# Designing a nanobody against a putative tail fiber assembly protein

Target, a putative tail fiber assembly protein: MKKYQDIKNFRLIDAPVNRGKTQSEINIGAFFLESEDGQDWYECQSLFSDDTAKIMYDHEGVIWGVVNKPVPQRGNTYAVSMLWPVNMSVAEIAAADCPDDCRGDGMWLYQDGKVAQRVHSPEELRKKAEAEKVRRLAEG

Starting nanobody, numbered sequentially along the chain: EVQLVESGGGLVQAGGSLRLFCAASGFTVSDYLMAWLRQAPGKRREWVALIFIGGGTQYADSVKDRFTISRDNAKNTVSLQMNSLKPEDTAIYFCARLDDNMFGLWGQGTQVTVSS

Backbone model:
Amino acid sequence: MKKYQDIKNFRLIDAPVNRGKTQSEINIGAFFLESEDGQDWYECQSLFSDDTAKIMYDHEGVIWGVVNKPVPQRGNTYAVSMLWPVNMSVAEIAAADCPDDCRGDGMWLYQDGKVAQRVHSPEELRKKAEAEKVRRLAEG
Amino acid sequence: EVQLVESGGGLVQAGGSLRLFCAASGFTVSDYLMAWLRQAPGKRREWVALIFIGGGTQYADSVKDRFTISRDNAKNTVSLQMNSLKPEDTAIYFCARLDDNMFGLWGQGTQVTVSS
């Protein structure tokens, strides 16, 4: 029986948690993360549901990564493997509870299963609007 | 044939700027998590910057506010703008694509050398 995960505070480590490196990991120079409660990033991914939205957030709750749409390259799942939570936490919520326009752009907060738009100063909003304009022009 | 080719490296003085380019063929860059990695002589490879499928970005603390990753979907490229360069930024820089939780595809790299 799966429960919704909220795995906190991954950090970069030199070797996998409680196992040796595989030859493939050595050959490619793989990176490893360990959560605050000692879980290996690669192994704990199986705890997440395939059909929930995935939220990567920092210690202030600011969202920097979101998987809120099926990923075709991952069998149309909401694949948590698309996130890289260095110095961040990863949670899952029902897909319906994640706003469609939620992005990892610093404008969104996660707290206790809820996603809300961040309150920003006028200067932060001006910077964000300029960055969005540049991104839209670059993406055509 | 799936391929990544980096360019734009060179010699630059500390405090200077450089822009790296990564040309992808055989796949669409906006369909994957793309990254810049670097490796200095005698050191382990480290990640530098990431751009997620949705366009969000993440940076290593050592380059935050100095480096900017971006992508150009029309040219199918990923770029790294590097400002306020320091001698410790000297490394071979690699463009990489995230495959199945690991950076399994990367190019040959481009050398960046920052002189003091």

All structures and outcomes here come from computational predictions of the interface, not from measurements.

## Variant 1

What do F52W and M102Y do to binding?

Prediction: They weaken it. In the starting binder, CDR2 residue Phe52 rests against target Met56 and Leu83, while CDR3 residue Met102 meets target Glu25, Ile28 and Ala30. The variant cannot be placed reliably, so its contacts offer no explanation. Neither swap is kept.

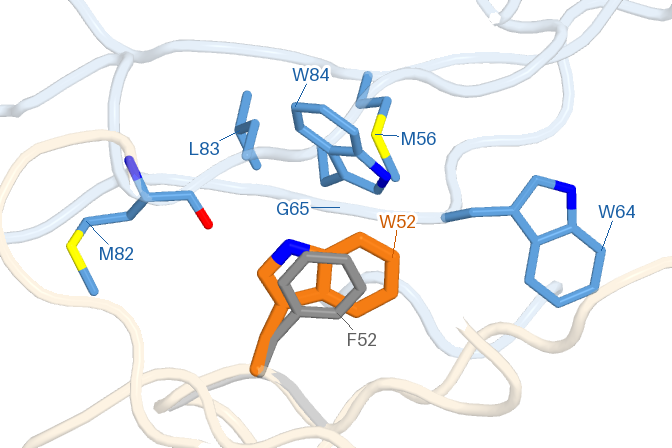
F52W overlaid on the earlier pose near target Met56 and Leu83, with the old side chain gray, the new one orange and target residues blue. Throughout, dashed lines are the polar contacts of just the one model drawn; the text goes by what most predictions agree on, which may be fewer bonds.

## Variant 2

How is F52W alone expected to affect target engagement?

Prediction: Engagement is probably weaker. Again no dependable pose emerges. Tryptophan's larger ring may not fit where phenylalanine meets target Met56 and Leu83. The starting design stays.

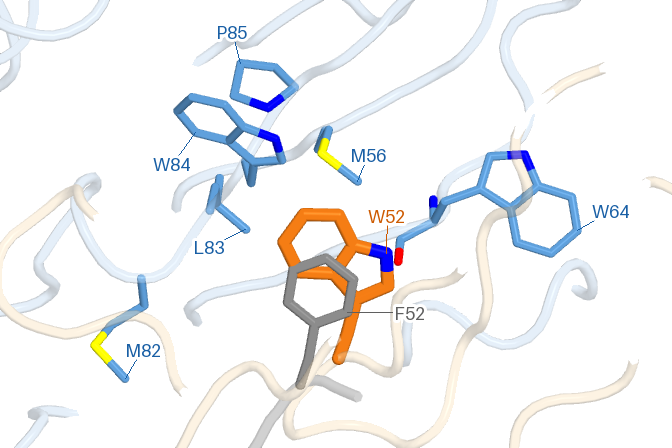
F52W beside target Met56, Leu83 and Trp84.

## Variant 3

With L33I, G56Y, L98K and M102Y, does the binder become less sticky toward the target?

Prediction: No, it becomes stickier. In CDR1, Ile33 keeps leucine's contact with target Met82. In CDR2, Tyr56 lies against target Trp64 and Gly104, where glycine only grazed the latter. In CDR3, Lys98 replaces leucine's faint contacts with a hydrogen bond to the target's Ser81 backbone.

Binder Tyr102 retains methionine's packing, reaches target Tyr42 and hydrogen-bonds to target Glu25. A ring with a hydroxyl plausibly suits this partly polar patch, though no swap can be credited alone. All four carry forward.

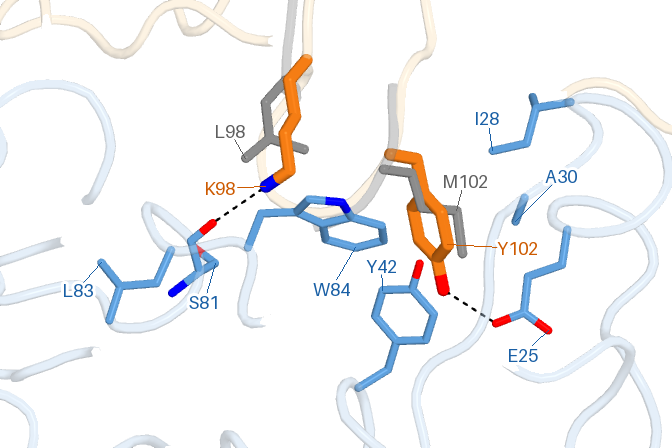
M102Y and L98K among target Glu25, Ile28, Tyr42 and Ser81.

## Variant 4

Which binds more tightly, the N101D variant or the best design so far?

Prediction: The best design so far, by a wide margin. CDR3 residue Asn101 sits against target Tyr42 and hydrogen-bonds to target Gln45, whereas the variant has no trustworthy pose. Aspartate is similar in size but charged and lacks the amide's hydrogen-bond donor, which may explain the loss. Asparagine stays.

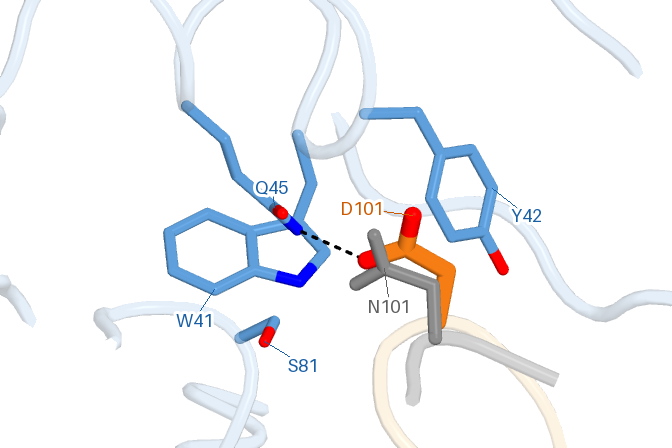
N101D near target Trp41, Tyr42 and Gln45.

## Variant 5

What does F103I do to binding?

Prediction: Nothing notable; binding holds steady. Like phenylalanine, Ile103 in CDR3 contacts target Phe31, suggesting that a nonaromatic hydrophobic group can serve here. Elsewhere, CDR2 gains packing against target Met88, and binder Tyr102 loses its hydrogen bond to target Glu25. The swap is not adopted.

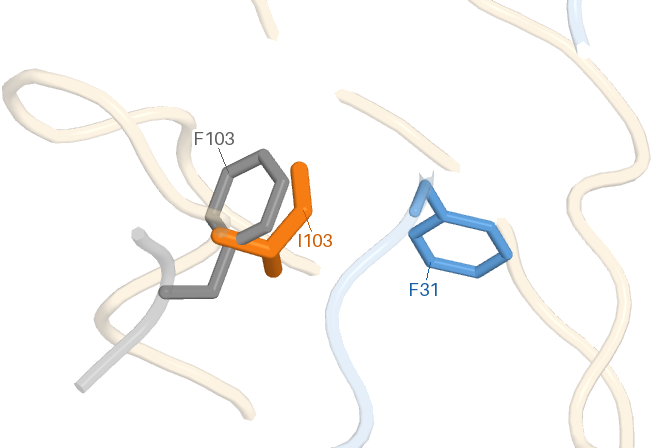
F103I beside target Phe31.

## Variant 6

What consequence would you predict for target engagement from Y56T, Q58R, N101K and F103D?

Prediction: Probably far weaker engagement. The swaps alter binder Gln58, which hydrogen-bonds to the target's Trp84 backbone, and side chains covering target Trp64, Tyr42 and Phe31. A charge beside hydrophobic Phe31 could be costly, but without a reliable pose the cause is unresolved. None is kept.

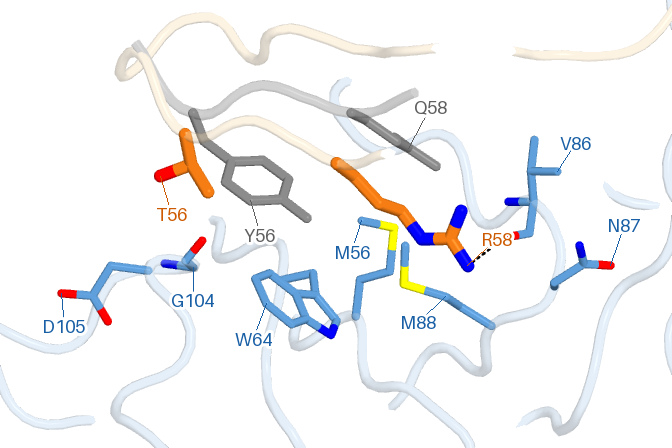
Y56T and Q58R near target Trp64, Val86 and Gly104.

## Variant 7

Do Y56F, D100I, N101R and Y102F make the binder less sticky?

Prediction: Yes, less sticky. CDR3 residue Asp100 forms a salt bridge with target Arg74 and a hydrogen bond with target Ser81, neither of which an isoleucine side chain can make. Both binder tyrosines also lose their hydroxyls, and position 101 becomes long and charged. The new contacts are uncertain, and all four swaps are dropped.

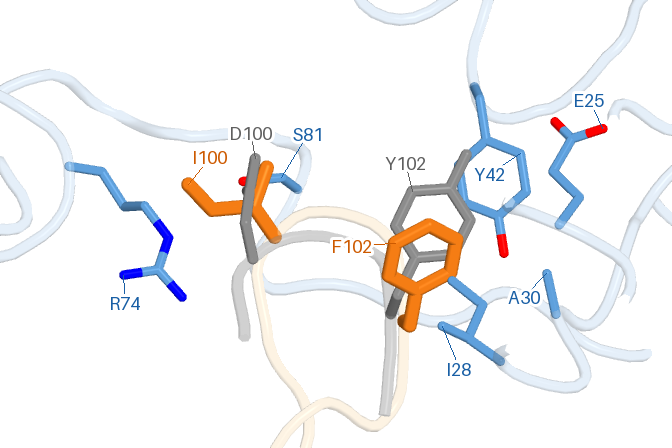
Y102F and D100I with target Glu25, Tyr42, Arg74 and Ser81.

## Variant 8

Compare the Y56S, Q58Y, N101D and Y102N variant with the best design so far: which binds more tightly?

Prediction: The best design so far does. Binder Tyr58 touches target Met88 but lacks glutamine's bond to target Trp84. Binder Asp101 makes a backbone hydrogen bond to target Tyr42 but loses the bond to target Gln45. Binder Asn102 gives up target Glu25 and Ile28.

New hydrogen bonds, from binder Ser56 to target Gly104 and from Asn102 to target Phe31 and Tyr42, apparently do not compensate. The swaps are discarded.

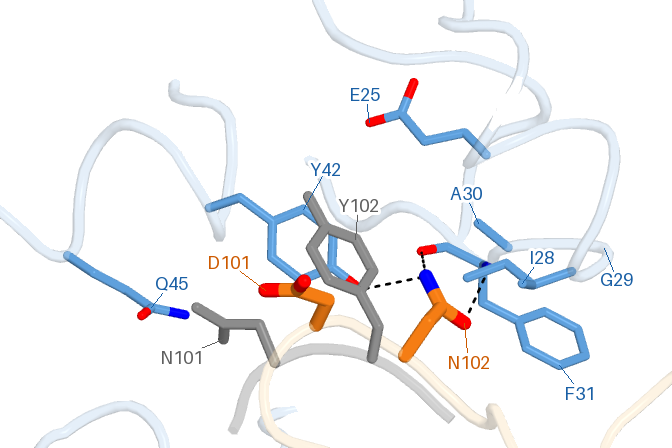
Y102N and N101D among target Glu25, Phe31, Tyr42 and Gln45.

## Variant 9

What does G104A do to binding?

Prediction: It strengthens binding. The binder's Gly104, in CDR3, has no consistent target contact, while alanine reaches target Ile28. Its methyl group probably adds hydrophobic packing and may also steady the loop. The swap carries forward.

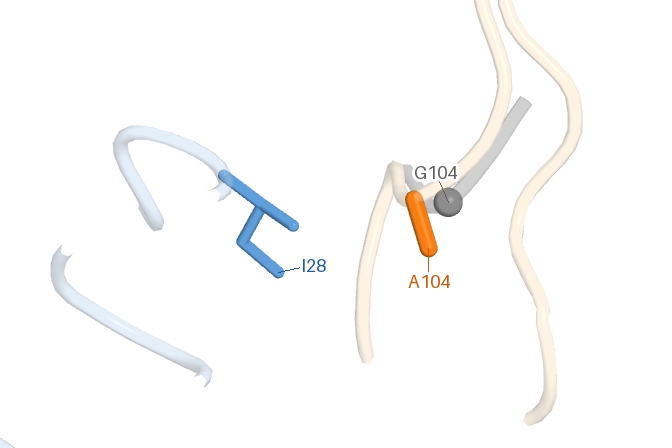
G104A beside target Ile28.

## Variant 10

How is D100G expected to affect target engagement?

Prediction: Engagement is probably weaker. Glycine only brushes target Arg74 and Ser81, losing aspartate's salt bridge and hydrogen bond. That loss seems to outweigh new contacts between binder Arg45 and target Gly29. Aspartate stays.

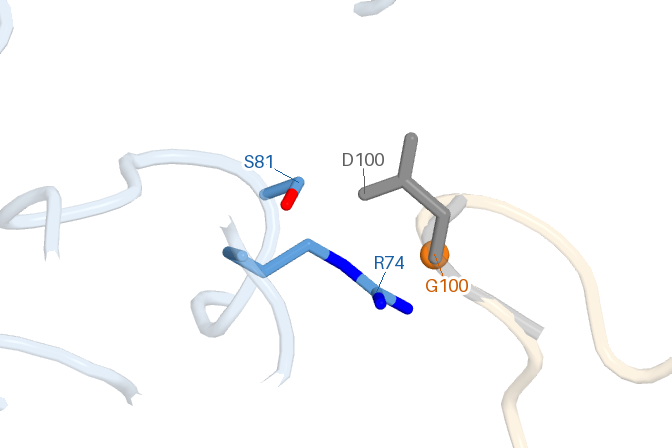
D100G near target Arg74 and Ser81.

## Variant 11

With I33N and Y56H, does the binder become less sticky?

Prediction: No, it becomes stickier. Binder Ile33 leans on target Met82, whereas asparagine's amide hydrogen-bonds to that residue's backbone. Binder Tyr56, by now resting on target Arg103, gives way to a histidine that contacts target Gly104 and bonds to its backbone. Framework Arg44 also gains contact with target Asp14. Pairing polar side chains with available backbone groups may explain the gain. Both swaps carry forward.

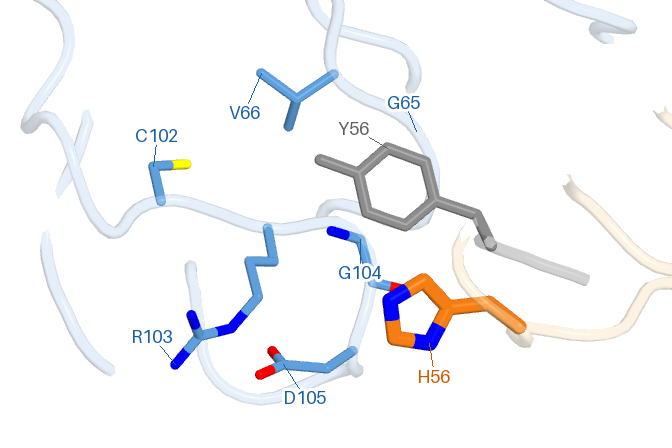
Y56H near target Arg103, Gly104 and Asp105.

## Variant 12

Which binds more tightly, the F52N, D100T, Y102K and F103L variant or the best design so far?

Prediction: The best design so far, by a long way. Binder Thr100 loses the salt bridge to target Arg74, and binder Lys102 loses most of tyrosine's packing. Binder Leu103 meets target Glu25, Ile28 and Ala30, whereas phenylalanine met Phe31 and Trp84. Binder Asn52 gains a bond to the target's Met82 backbone, but the whole nanobody shifts, making individual effects hard to separate. None is kept.

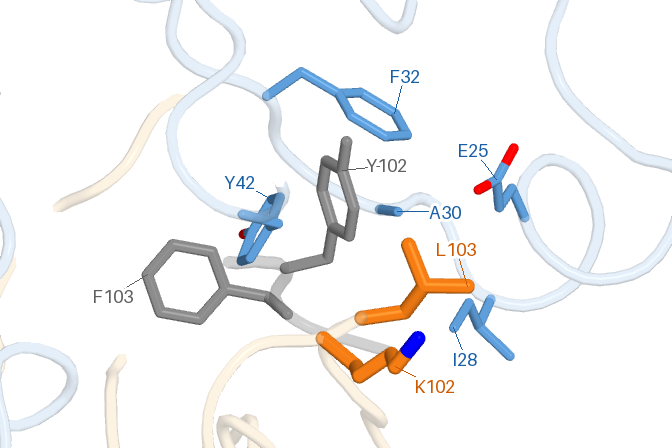
Y102K and F103L near target Glu25, Ile28 and Tyr42, with the old binder overlaid on the new pose.

## Variant 13

What does H56G do to binding?

Prediction: Nothing notable; binding holds steady. Glycine loses histidine's hydrogen bond and most of its contact with target Gly104, so these seem dispensable. This hints that binder Asn33 matters more in variant 11, although I33N is not tested alone. Histidine stays.

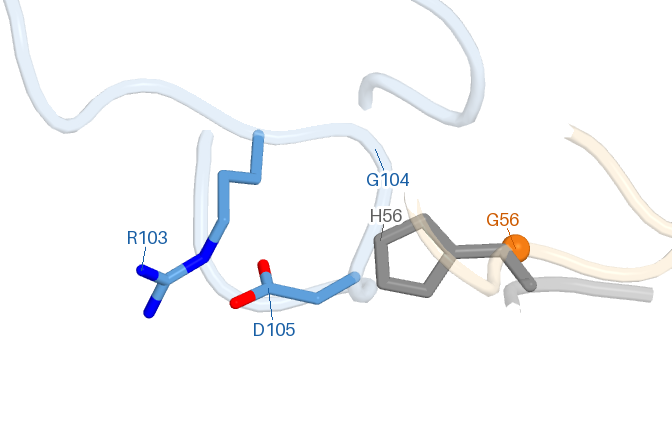
H56G beside target Arg103, Gly104 and Asp105.

## Variant 14

What would you predict for target engagement with I53L, H56L, N101D and Y102S?

Prediction: Probably far weaker engagement. CDR2 residue Ile53 contacts target Met82, and binder Tyr102 covers a patch that serine is probably too small to span. The variant has no reliable pose. N101D is harmful alone and may contribute here, but the other swaps' shares are unknown. All are dropped.

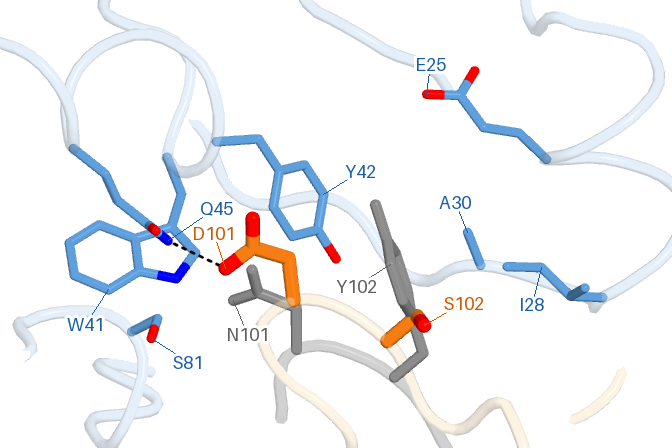
Y102S and N101D among target Ile28, Ala30, Tyr42 and Gln45.

## Variant 15

Do D100P and A104L make the binder less sticky?

Prediction: Yes, less sticky. Binder Pro100 nestles against target Arg74, Ser81 and Met82 but lacks aspartate's salt bridge and hydrogen bond, and binder Asn33 loses its bond to Met82. Binder Leu104 presses on target Ile28, which alanine by now only grazes. The lost polar contacts plausibly outweigh the added packing, and neither swap is kept.

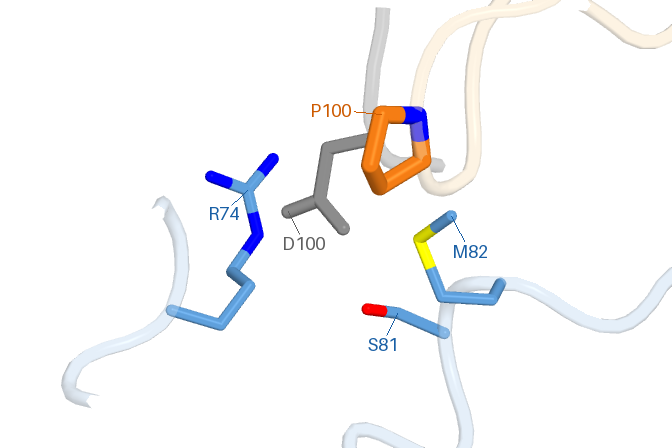
D100P near target Arg74, Ser81 and Met82.

## What this target wants from a binder

The best design overall is variant 11: EVQLVESGGGLVQAGGSLRLFCAASGFTVSDYNMAWLRQAPGKRREWVALIFIGGHTQYADSVKDRFTISRDNAKNTVSLQMNSLKPEDTAIYFCARKDDNYFALWGQGTQVTVSS

It carries L33N, G56H, L98K, M102Y and G104A and is predicted to bind far better than the start, with moderate confidence in the modelled interface.

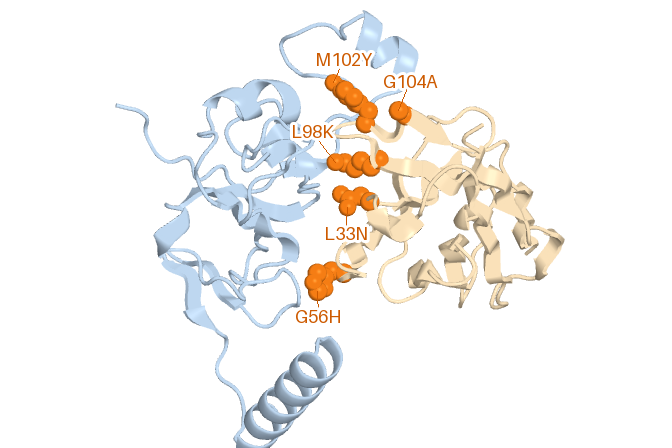
The final complex, with the target pale blue, the binder pale orange and side chains that differ from the start as orange spheres.

The predictions most clearly favor, in CDR3, an aspartate at 100 for target Arg74 and Ser81, a neutral amide at 101 for target Tyr42 and Gln45, and alanine over glycine at 104. Position 103 accepts either phenylalanine or isoleucine against target Phe31.

Binder Tyr102 covering target Ile28, Ala30 and Tyr42 is also favored, as are binder Asn33 and Lys98 bonding to the target backbone, though their support comes from combined swaps. Position 56 appears more forgiving. Unchanged binder residues Leu37, Trp47, Leu50, Ile53 and Trp106 supply hydrophobic packing across target Ile28, Phe31, Met82, Trp84 and Val86, while binder Gln58 bonds to the Trp84 backbone.

The predictions disfavor tryptophan at binder position 52, a charge at 101 (most clearly aspartate), and giving up the salt bridge at 100.